# Pairing with a strand edge between two helices: a minibinder against a sporulation regulator homolog

The target is a bacterial homolog of the stage 0 sporulation protein A, a response regulator known for its role in starting sporulation. The site poses a mixed chemical problem. A short strand offers backbone groups that want hydrogen-bonding partners, while the helices on either side show greasy side chains interrupted by charged ones. A binder has to satisfy the strand, cover the grease and avoid stranding a charge.

Target sequence: MKNGPTSLIIIVEDSPEDFDTTLRAFKKAGMKNNILRFEMGDECLDYLMGRGEYEGKRNELPGLIMLDLNLPGTGGKDVLKIIKSDVNLKKIPVVVLTTSNDLRDIENCYQLGANSYIQKPVSFEGFTLAIKKLKEYWFEIAILPTQG

Starting binder, 76 residues: HYFFPLFFLPKYGGGMTRKEFLEQLMDQVQENIDAVKEFVRLEKENGGDELAYYQKALKDLQKLYKQAEKAYKEAQ

The predicted pose of the binder on its target:
């Protein structure tokens, strides 16, 4: 079988509607990856760093994180900064989702280490197209070092 | 509602100058502008009820392009 990687994708999203839209877009785009959802940034960080309820566990690290910047508790930009400051986590691609389309916000996210930027709200069709581009960029080209 | 994603290569601040970042951003925004123009055309032809949304998305993308272009000309 010559499929691309089926690595874990983490989605940090507190809105049930936005998460459902994301799952439907993944299905429509043909994404086969396992999905792990967190509603809060702190839960995501605990999972990634083996803290709190994940202490003492060996958690699978994701191949991609989709991060909503508007989270309850620890803000999305702080989550991004923490991930990209960690030597073990900084290589994980992070796609940020935000309501902003201002140049300074876009630059700030990329200075913090974001790998992609999606503005909300999006139609289902537009989001499906974004997911197809993510699939091609990170899972079919960038993550396939060998086919052996 | 619909908005096209922006995709950037990693490494801003680590090996890519601000000018190189802005050039890549303008390229990506232009691709999104071209795509949204097509959605505007299709909405007009098919009588879809999302025309105003795509027209706003196009205006926002064109504004972002101008912001990036101005910053590009000012960058070292």
């Amino acid at each position: 079988m010559k499929n691309g990687p089926t690595s874990l994708i983490i989605i940090v999203e507190d809105s049930p509607e936005d998460f459902d839209t994301t799952l439907r877009a993944f299905k429509k785009a043909g994404m086969k990856n396992n999905i792990l959802r967190f509603e809060m940034g702190d839960e995501c960080l605990d999972y990634l760093m083996g803290r709190g309820e994940y202490e003492g566990k060996r958690n699978e690290l994701p191949g991609l994180i989709m991060l909503d910047l508007n989270l309850p508790g620890t803000g999305g930009k702080d989550v991004l900064k923490i991930i990209k400051s960690d030597v073990n986590l900084k290589k994980i691609p992070v796609v940020v989702l935000t309501t902003s389309n201002d140049l300074r916000d876009i630059e700030n996210c990329y200075q913090l280490g974001a790998n992609s930027y999606i503005q909300k709200p999006v139609s289902f069709e537009g989001f499906t197209l974004a997911i197809k581009k993510l699939k091609e960029y990170w899972f079919e080209i960038a993550i396939l070092p060998t086919q052996g | 509602h619909y908005f096209f994603p922006l995709f950037f290569l990693p490494k801003y601040g680590g090996g890519m100058t601000r000018k190189e970042f802005l050039e890549q951003l303008m390229d990506q925004v232009q691709e999104n502008i071209d795509a949204v123009k097509e959605f505007v055309r299709l909405e007009k032809e098919n009588g879809g009820d999302e025309l105003a949304y795509y027209q706003k998305a196009l205006k926002d993308l064109q504004k972002l392009y101008k912001q990036a272009e101005k910053a590009y000309k000012e960058a070292q």

Structures and outcomes alike are computed, not measured: each sequence change was judged by how well a structure prediction model rated the resulting interface. Whether any of these designs really binds is unknown.

In the starting model, the binder's N-terminal segment ran along target strand S116–Q119, with the backbones of L6 and F8 forming hydrogen bonds. Binder helix 1 placed R18 in a salt bridge with target E107, and F21 against E107 and Y110. Binder helix 2 set L64 and Q67 against target L103. This was the first baseline.

## The binder's N-terminal segment

The first mutant carried Y2->F + F7->L + F8->V. It ranked about level with the baseline, which stayed in place. Y2 had rested on target S123, and F2 only grazed that area. F7 had covered K133, whereas L7 formed backbone hydrogen bonds with Y110 and Y117. V8 moved from Y110 to Y137. The new backbone bonds may have offset the thinner side-chain contacts.

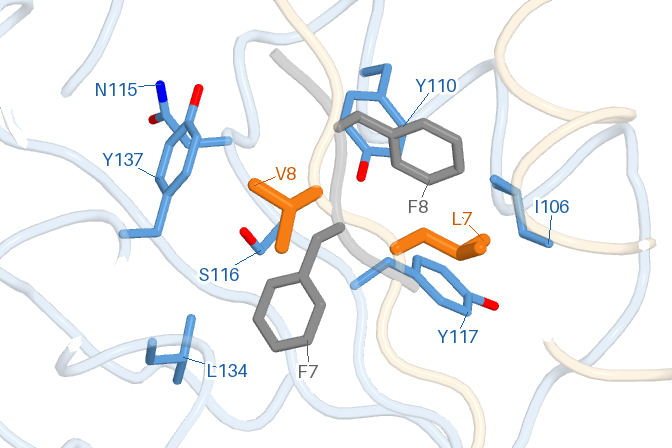
F7->L and F8->V near target I106, Y110, Y117 and Y137, with the old side chains gray, the new ones orange and the target's residues blue. Only one of the repeated predictions is pictured each time, with dashes for its possible hydrogen bonds; the description keeps to bonds found in a majority of the models.

Next came H1->K + F3->L, and the calculation again saw no real difference, so the baseline was unchanged. Neither original residue had a steady contact. K1 came close to target P121 and L3 settled on G126, but F8's backbone bond to Y110 and Y12's side-chain bond to E107 disappeared. Gains and losses may simply have balanced.

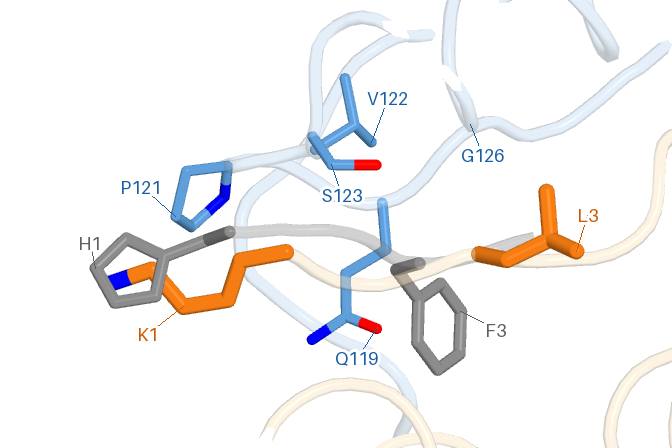
H1->K and F3->L near target P121, S123 and G126.

The H1->T + F7->H mutant also ranked about the same and was not carried forward. T1 touched nothing steadily, as H1 had before it. The binder shifted, taking residue 7 from K133 to Y137. F3 gained I118 and A130, while F8 lost its backbone bond to Y110. Histidine is aromatic like phenylalanine, which may be why the swap was tolerated.

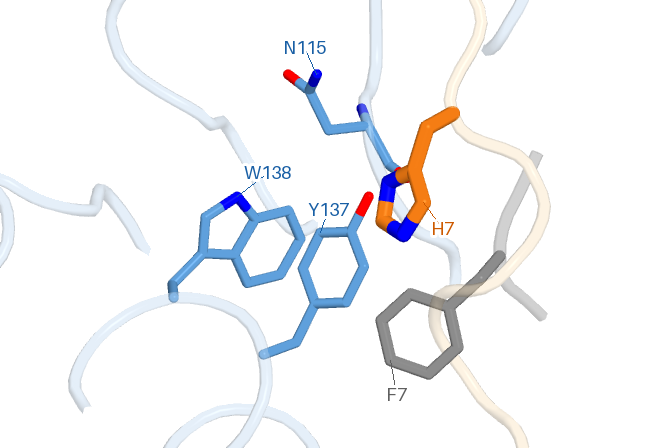
F7->H near target N115, Y137 and W138, with the old binder laid onto the new pose.

## The strand and the two binder helices

With P5->V + F8->I + L64->Y, the predicted effect was negative, and the baseline held. P5 had touched I118, F8 had covered Y110 and bonded to it through its backbone, and L64 had sat on L103 and I106. The model could not place this mutant reliably, so its new contacts can't be read. Isoleucine lacks the aromatic ring of F8, but with three mutations together the cause stays open.

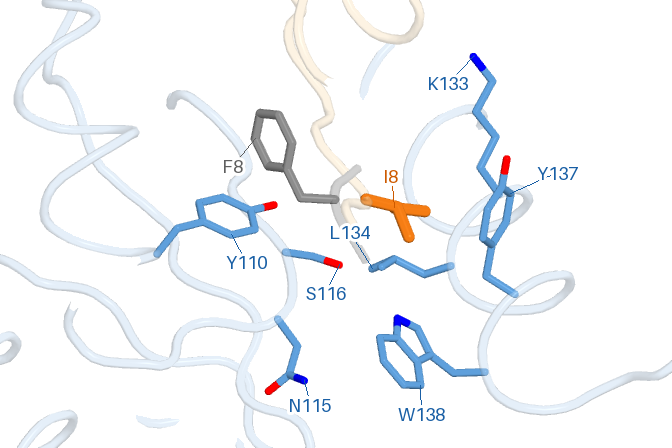
F8->I near target Y110, S116, K133 and Y137.

P10->G + F21->P + Q67->E followed, and this mutant ranked worse than the unchanged baseline. P10 had made only passing contact with N115 and Y137. F21 had covered E107 and Y110 from helix 1, and Q67 had hydrogen-bonded through its side chain to the backbone of L103. The prediction gave no dependable placement. One plausible factor is that proline is smaller than phenylalanine and would cover less of Y110.

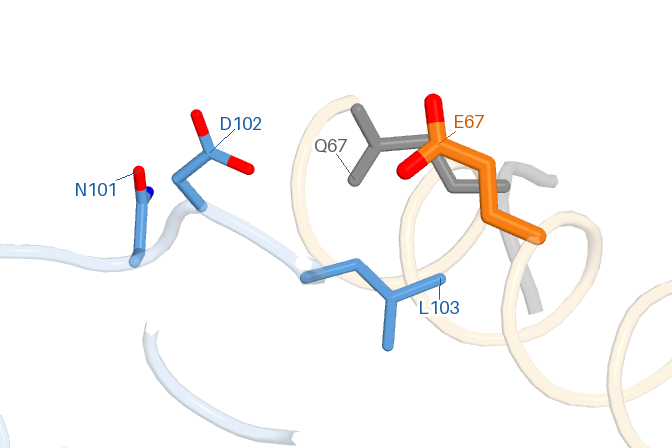
Q67->E near target N101, D102 and L103.

In the H1->L + F39->V + L64->K mutant, the modelled interaction got weaker, and the baseline stayed. H1 and F39 had no steady target contacts to lose. L64 did, resting on L103 and I106. Lysine brings a charge to that greasy spot, a likely handicap, though the uncertain pose leaves it unproven.

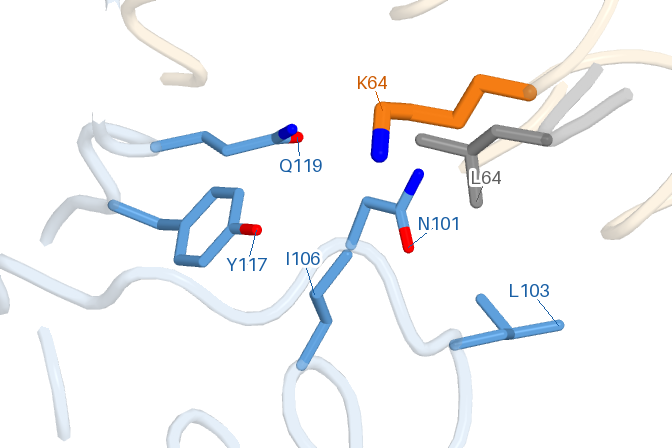
L64->K near target L103 and I106.

Y53->S + L64->M was likewise disfavored by the calculation, leaving the baseline as it was. Y53 had skimmed P121, V122 and S123, and serine is much smaller. L64 again gave up its place on L103 and I106, this time to another greasy residue. No trustworthy pose emerged, and the contacts don't show which mutation mattered.

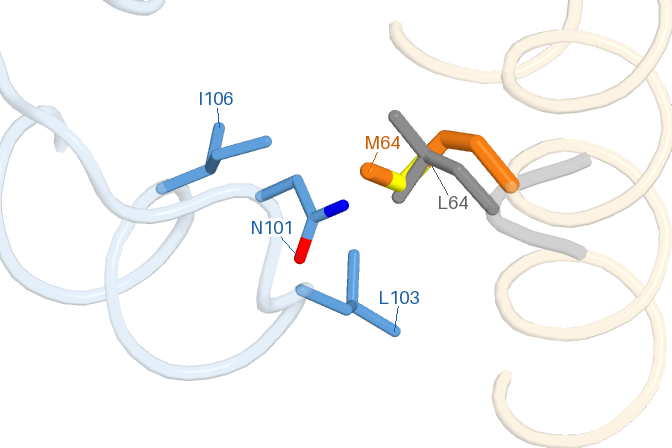
L64->M near target N101, L103 and I106.

## The end of the strand and the helices behind it

The next mutant combined H1->Q + P10->F. It ranked better and became the new baseline. Q1 merely grazed target E125, but F10 covered I106, Y110, A114, N115, S116 and Y117, and its backbone paired with N115. The binder shifted as a whole: L6's backbone now bonded with Q119, while Y12 lost E107 and Y110. The large aromatic side chain at position 10 probably helped by covering more surface than proline had, although the two mutations were not separated.

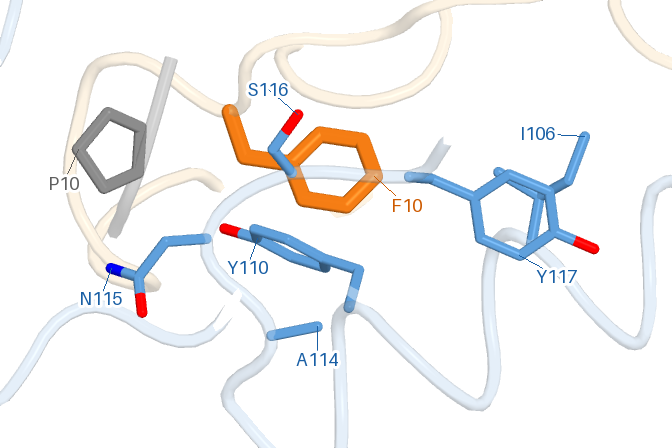
P10->F near target I106, Y110, N115 and Y117, with the old binder laid onto the new pose.

On that baseline, F8->H + L25->F + Q67->F ranked far worse and was not kept. F8 now sat on I106 and Y117, with its backbone bonded to S116 and Y117. L25 touched I106, and Q67's side chain reached D102 while resting on L103. The mutant's pose was too uncertain to compare. Phenylalanine cannot replace the side-chain hydrogen bond of Q67, which may be part of the cost.

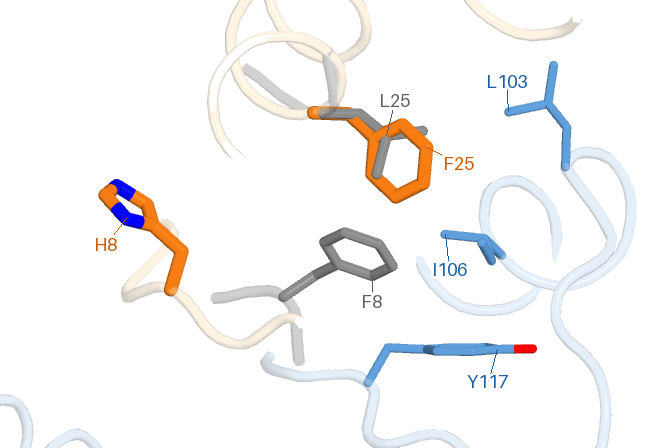
F8->H and L25->F near target L103, I106 and Y117, with the mutant laid onto the earlier pose.

Y2->N + F8->P + L64->M also fell far below the baseline, which remained. Y2 had rested on E125, F8 on I106 and Y117, and L64 on L103 and I106. Again the model settled on no clear arrangement. At position 8, proline offers less side chain than phenylalanine to cover I106 and Y117, a possible contributor among three.

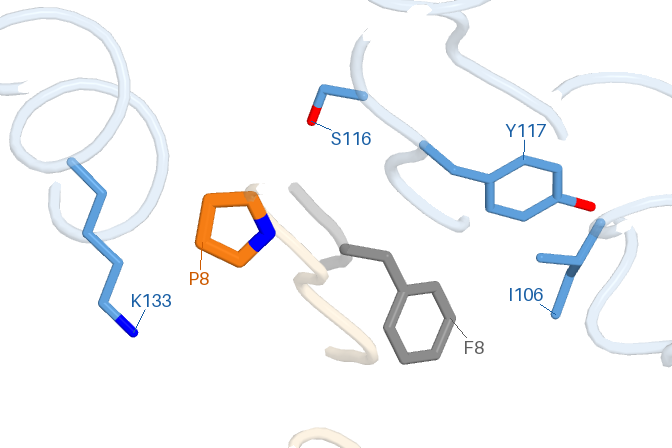
F8->P near target I106, S116, Y117 and K133, with the mutant laid onto the earlier pose.

## The S116–Q119 strand and its surroundings

L6->F + F8->Y + F21->W came next. This mutant ranked far better and became the baseline. F6 kept its backbone pairing and packing with Q119 but left N101. Y8 kept its backbone bonds to S116 and Y117, and still covered Y117 though no longer I106. W21 held I106, E107 and Y110 and added L103. Nearby, F4 gained I118, V122 and G126, while F3, P5 and F10 each gave up a contact. Tryptophan's larger size plausibly explains the added reach to L103, but the gain belongs to the trio.

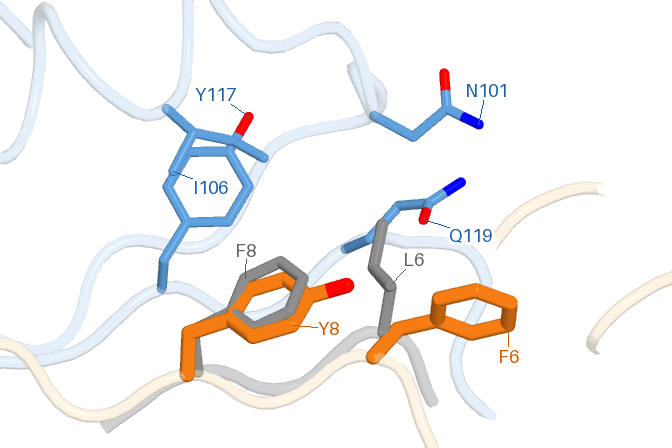
L6->F and F8->Y near target N101, I106, Y117 and Q119.

The F6->L + L9->V + Y12->F mutant was strongly disfavored, and the baseline stood. L6 still bonded with and covered Q119. V9, smaller than leucine, slipped from Y137 to glancing contacts. Y12 had used its side chain to bond to the backbone of Y110 and A114, and F12 kept no steady contact at all. F4 also lost I118, V122 and G126. Losing tyrosine's hydroxyl probably hurt, alongside the other changes.

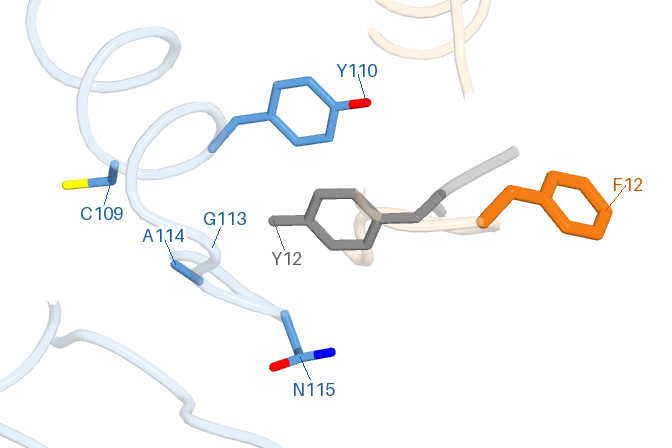
Y12->F near target Y110, G113 and A114.

For P5->A + M26->L, the calculation returned a lower rank, so nothing was carried forward. P5 had no steady contact, and A5 gained V122 and G126. M26 touched nothing before or after. Meanwhile F4 lost I118 and V122, and Y2 moved from E125 to S123. The small alanine may not have made up for the aromatic contacts F4 gave away.

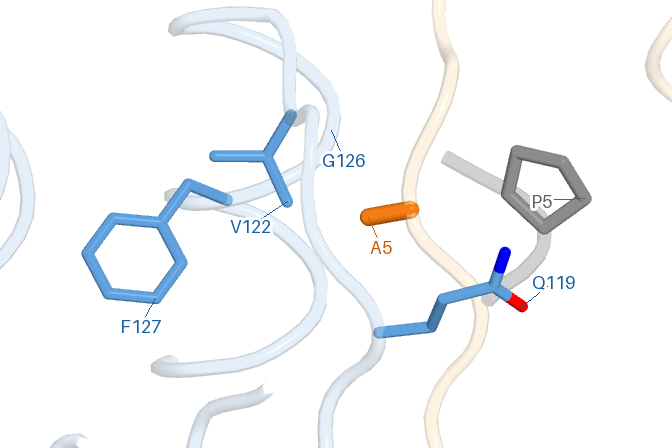
P5->A near target Q119, V122 and G126, with the old binder laid onto the new pose.

F4->Y + Q67->I had a negative predicted effect too, and the baseline was retained. Y4's side chain gained a hydrogen bond to the backbone of Q119 and stayed on V122 and G126, but I118 and A130 were lost. I67 still covered L103 without Q67's hydrogen bond to its backbone. Isoleucine's side chain cannot form that bond, which may have outweighed the one gained at position 4.

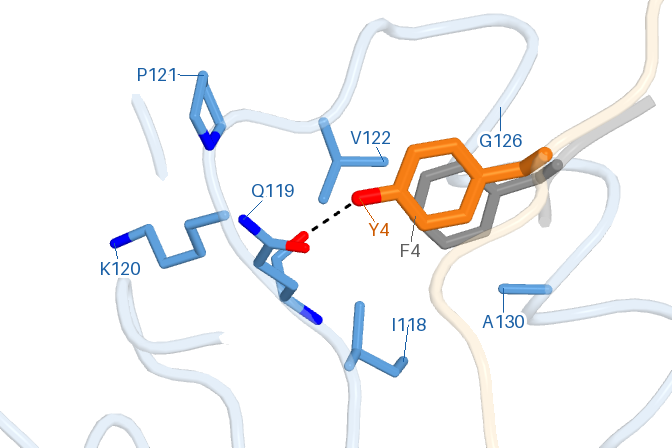
F4->Y near target I118, Q119, V122, G126 and A130.

## Around L103, I106 and the loop at N115

Then came M16->L + L25->K + Q67->N, which ranked far worse and left the baseline alone. M16 had only brushed Y110, L25 had covered I106, and Q67 had both bonded to and covered L103. No reliable pose came back. A charged lysine facing greasy I106 is a reasonable suspect, and asparagine is also shorter than glutamine.

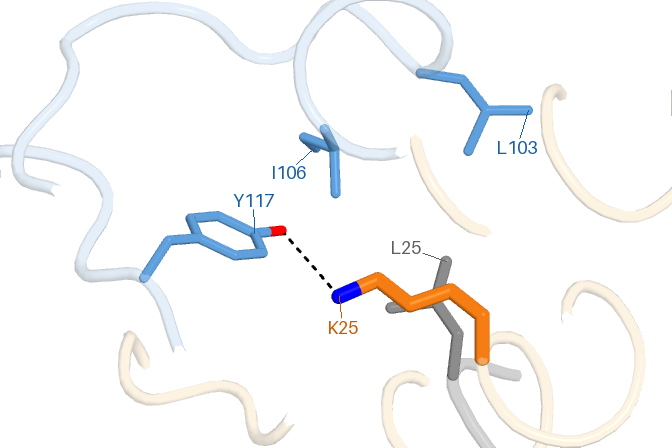
L25->K near target L103, I106 and Y117.

With F6->W + F10->Y + A71->E, the modelled interaction became much weaker, and the baseline was kept. W6 still covered Q119 and bonded to it through its side chain, but the backbone pairing was gone. F10 had touched I106, C109, Y110, A114, N115 and Y117, whereas Y10 only skimmed Y110 and N115. E71 moved onto L103. The binder shifted, and F4 and Y12 lost contacts as well. Tyrosine's added polarity may suit this greasy pocket poorly.

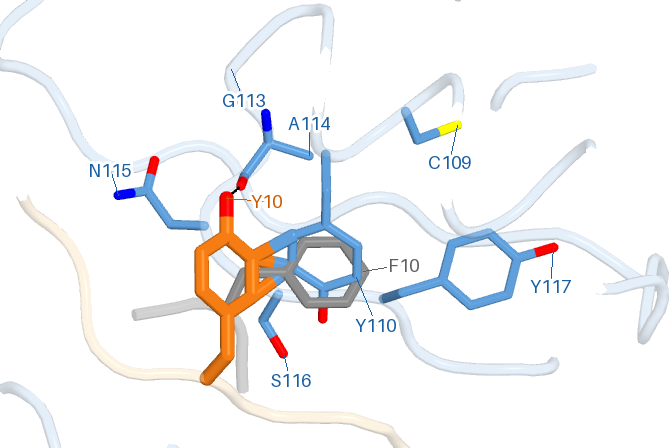
F10->Y near target C109, Y110, A114, N115 and Y117.

L9->D + D60->N + Q67->H ranked far below the baseline, which did not change. D9 was left with glancing contacts where L9 had covered Y137. N60's backbone gained a bond to N101, but H67 only grazed L103. Y8 lost its backbone bond to S116, and Y12 its side-chain bond to the backbone of Y110. Putting a charge where a greasy side chain had covered Y137 was probably costly.

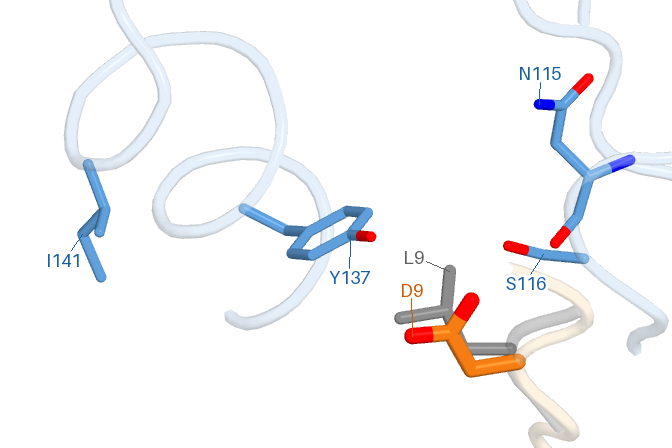
L9->D near target N115, S116, Y137 and I141.

Finally, F6->L + L22->M + L25->F was also ranked far worse and set aside. L6 kept its bond with Q119 and added V122, M22 stayed on L103, and F25 covered L103 as well as I106. Yet F4 lost I118, V122 and G126, just as in the earlier mutant with F6->L. The aromatic F6 may help hold F4 in place, although the direct contacts alone don't explain so large a drop.

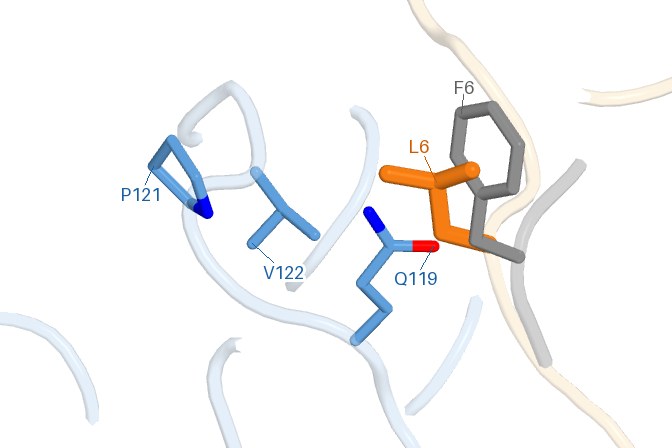
F6->L near target Q119, P121 and V122.

The overall best was therefore the mutant that introduced F6, Y8 and W21 on top of Q1 and F10. It ranked far better than the starting design, with a confidently predicted interface.

Final binder: QYFFPFFYLFKYGGGMTRKEWLEQLMDQVQENIDAVKEFVRLEKENGGDELAYYQKALKDLQKLYKQAEKAYKEAQ

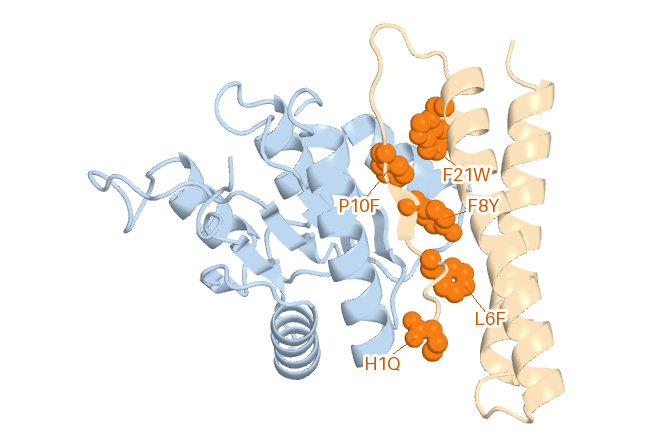
The whole final complex, with the target pale blue, the binder pale orange and the side chains that differ from the start shown as orange spheres.

## What this target wants from a binder

The predictions favor a binder strand that pairs with the target's S116–Q119 through its backbone, flanked by aromatic side chains. Position 10 carried much of the modelled contact: phenylalanine filled the area around I106, Y110 and N115, while glycine and tyrosine appeared only in lower-ranked combinations. Phenylalanine at 6 and tyrosine at 8 arrived together with tryptophan at 21, so their shares can't be divided. Still, both mutants that returned position 6 to leucine ranked far worse, as did the one with tryptophan there.

Around L103 and I106, greasy side chains at 25 and 64 look the safest choice, and glutamine at 67 adds a hydrogen bond. Every replacement at these three positions came in a losing combination, so the evidence is consistent but indirect. The same holds for leucine at 9 against Y137 and tyrosine at 12, whose side chain bonds to the target's backbone. R18, never changed, kept its salt bridge with E107 in the final model.

Positions 1, 3 and 7 seemed more forgiving, each accepting at least one swap with little predicted effect. The main things to avoid are charges facing L103, I106 or Y137, and changes that pull F4 away from I118 and V122. More contacts did not guarantee a better rank, so a new hydrogen bond is best weighed against what its neighbors lose.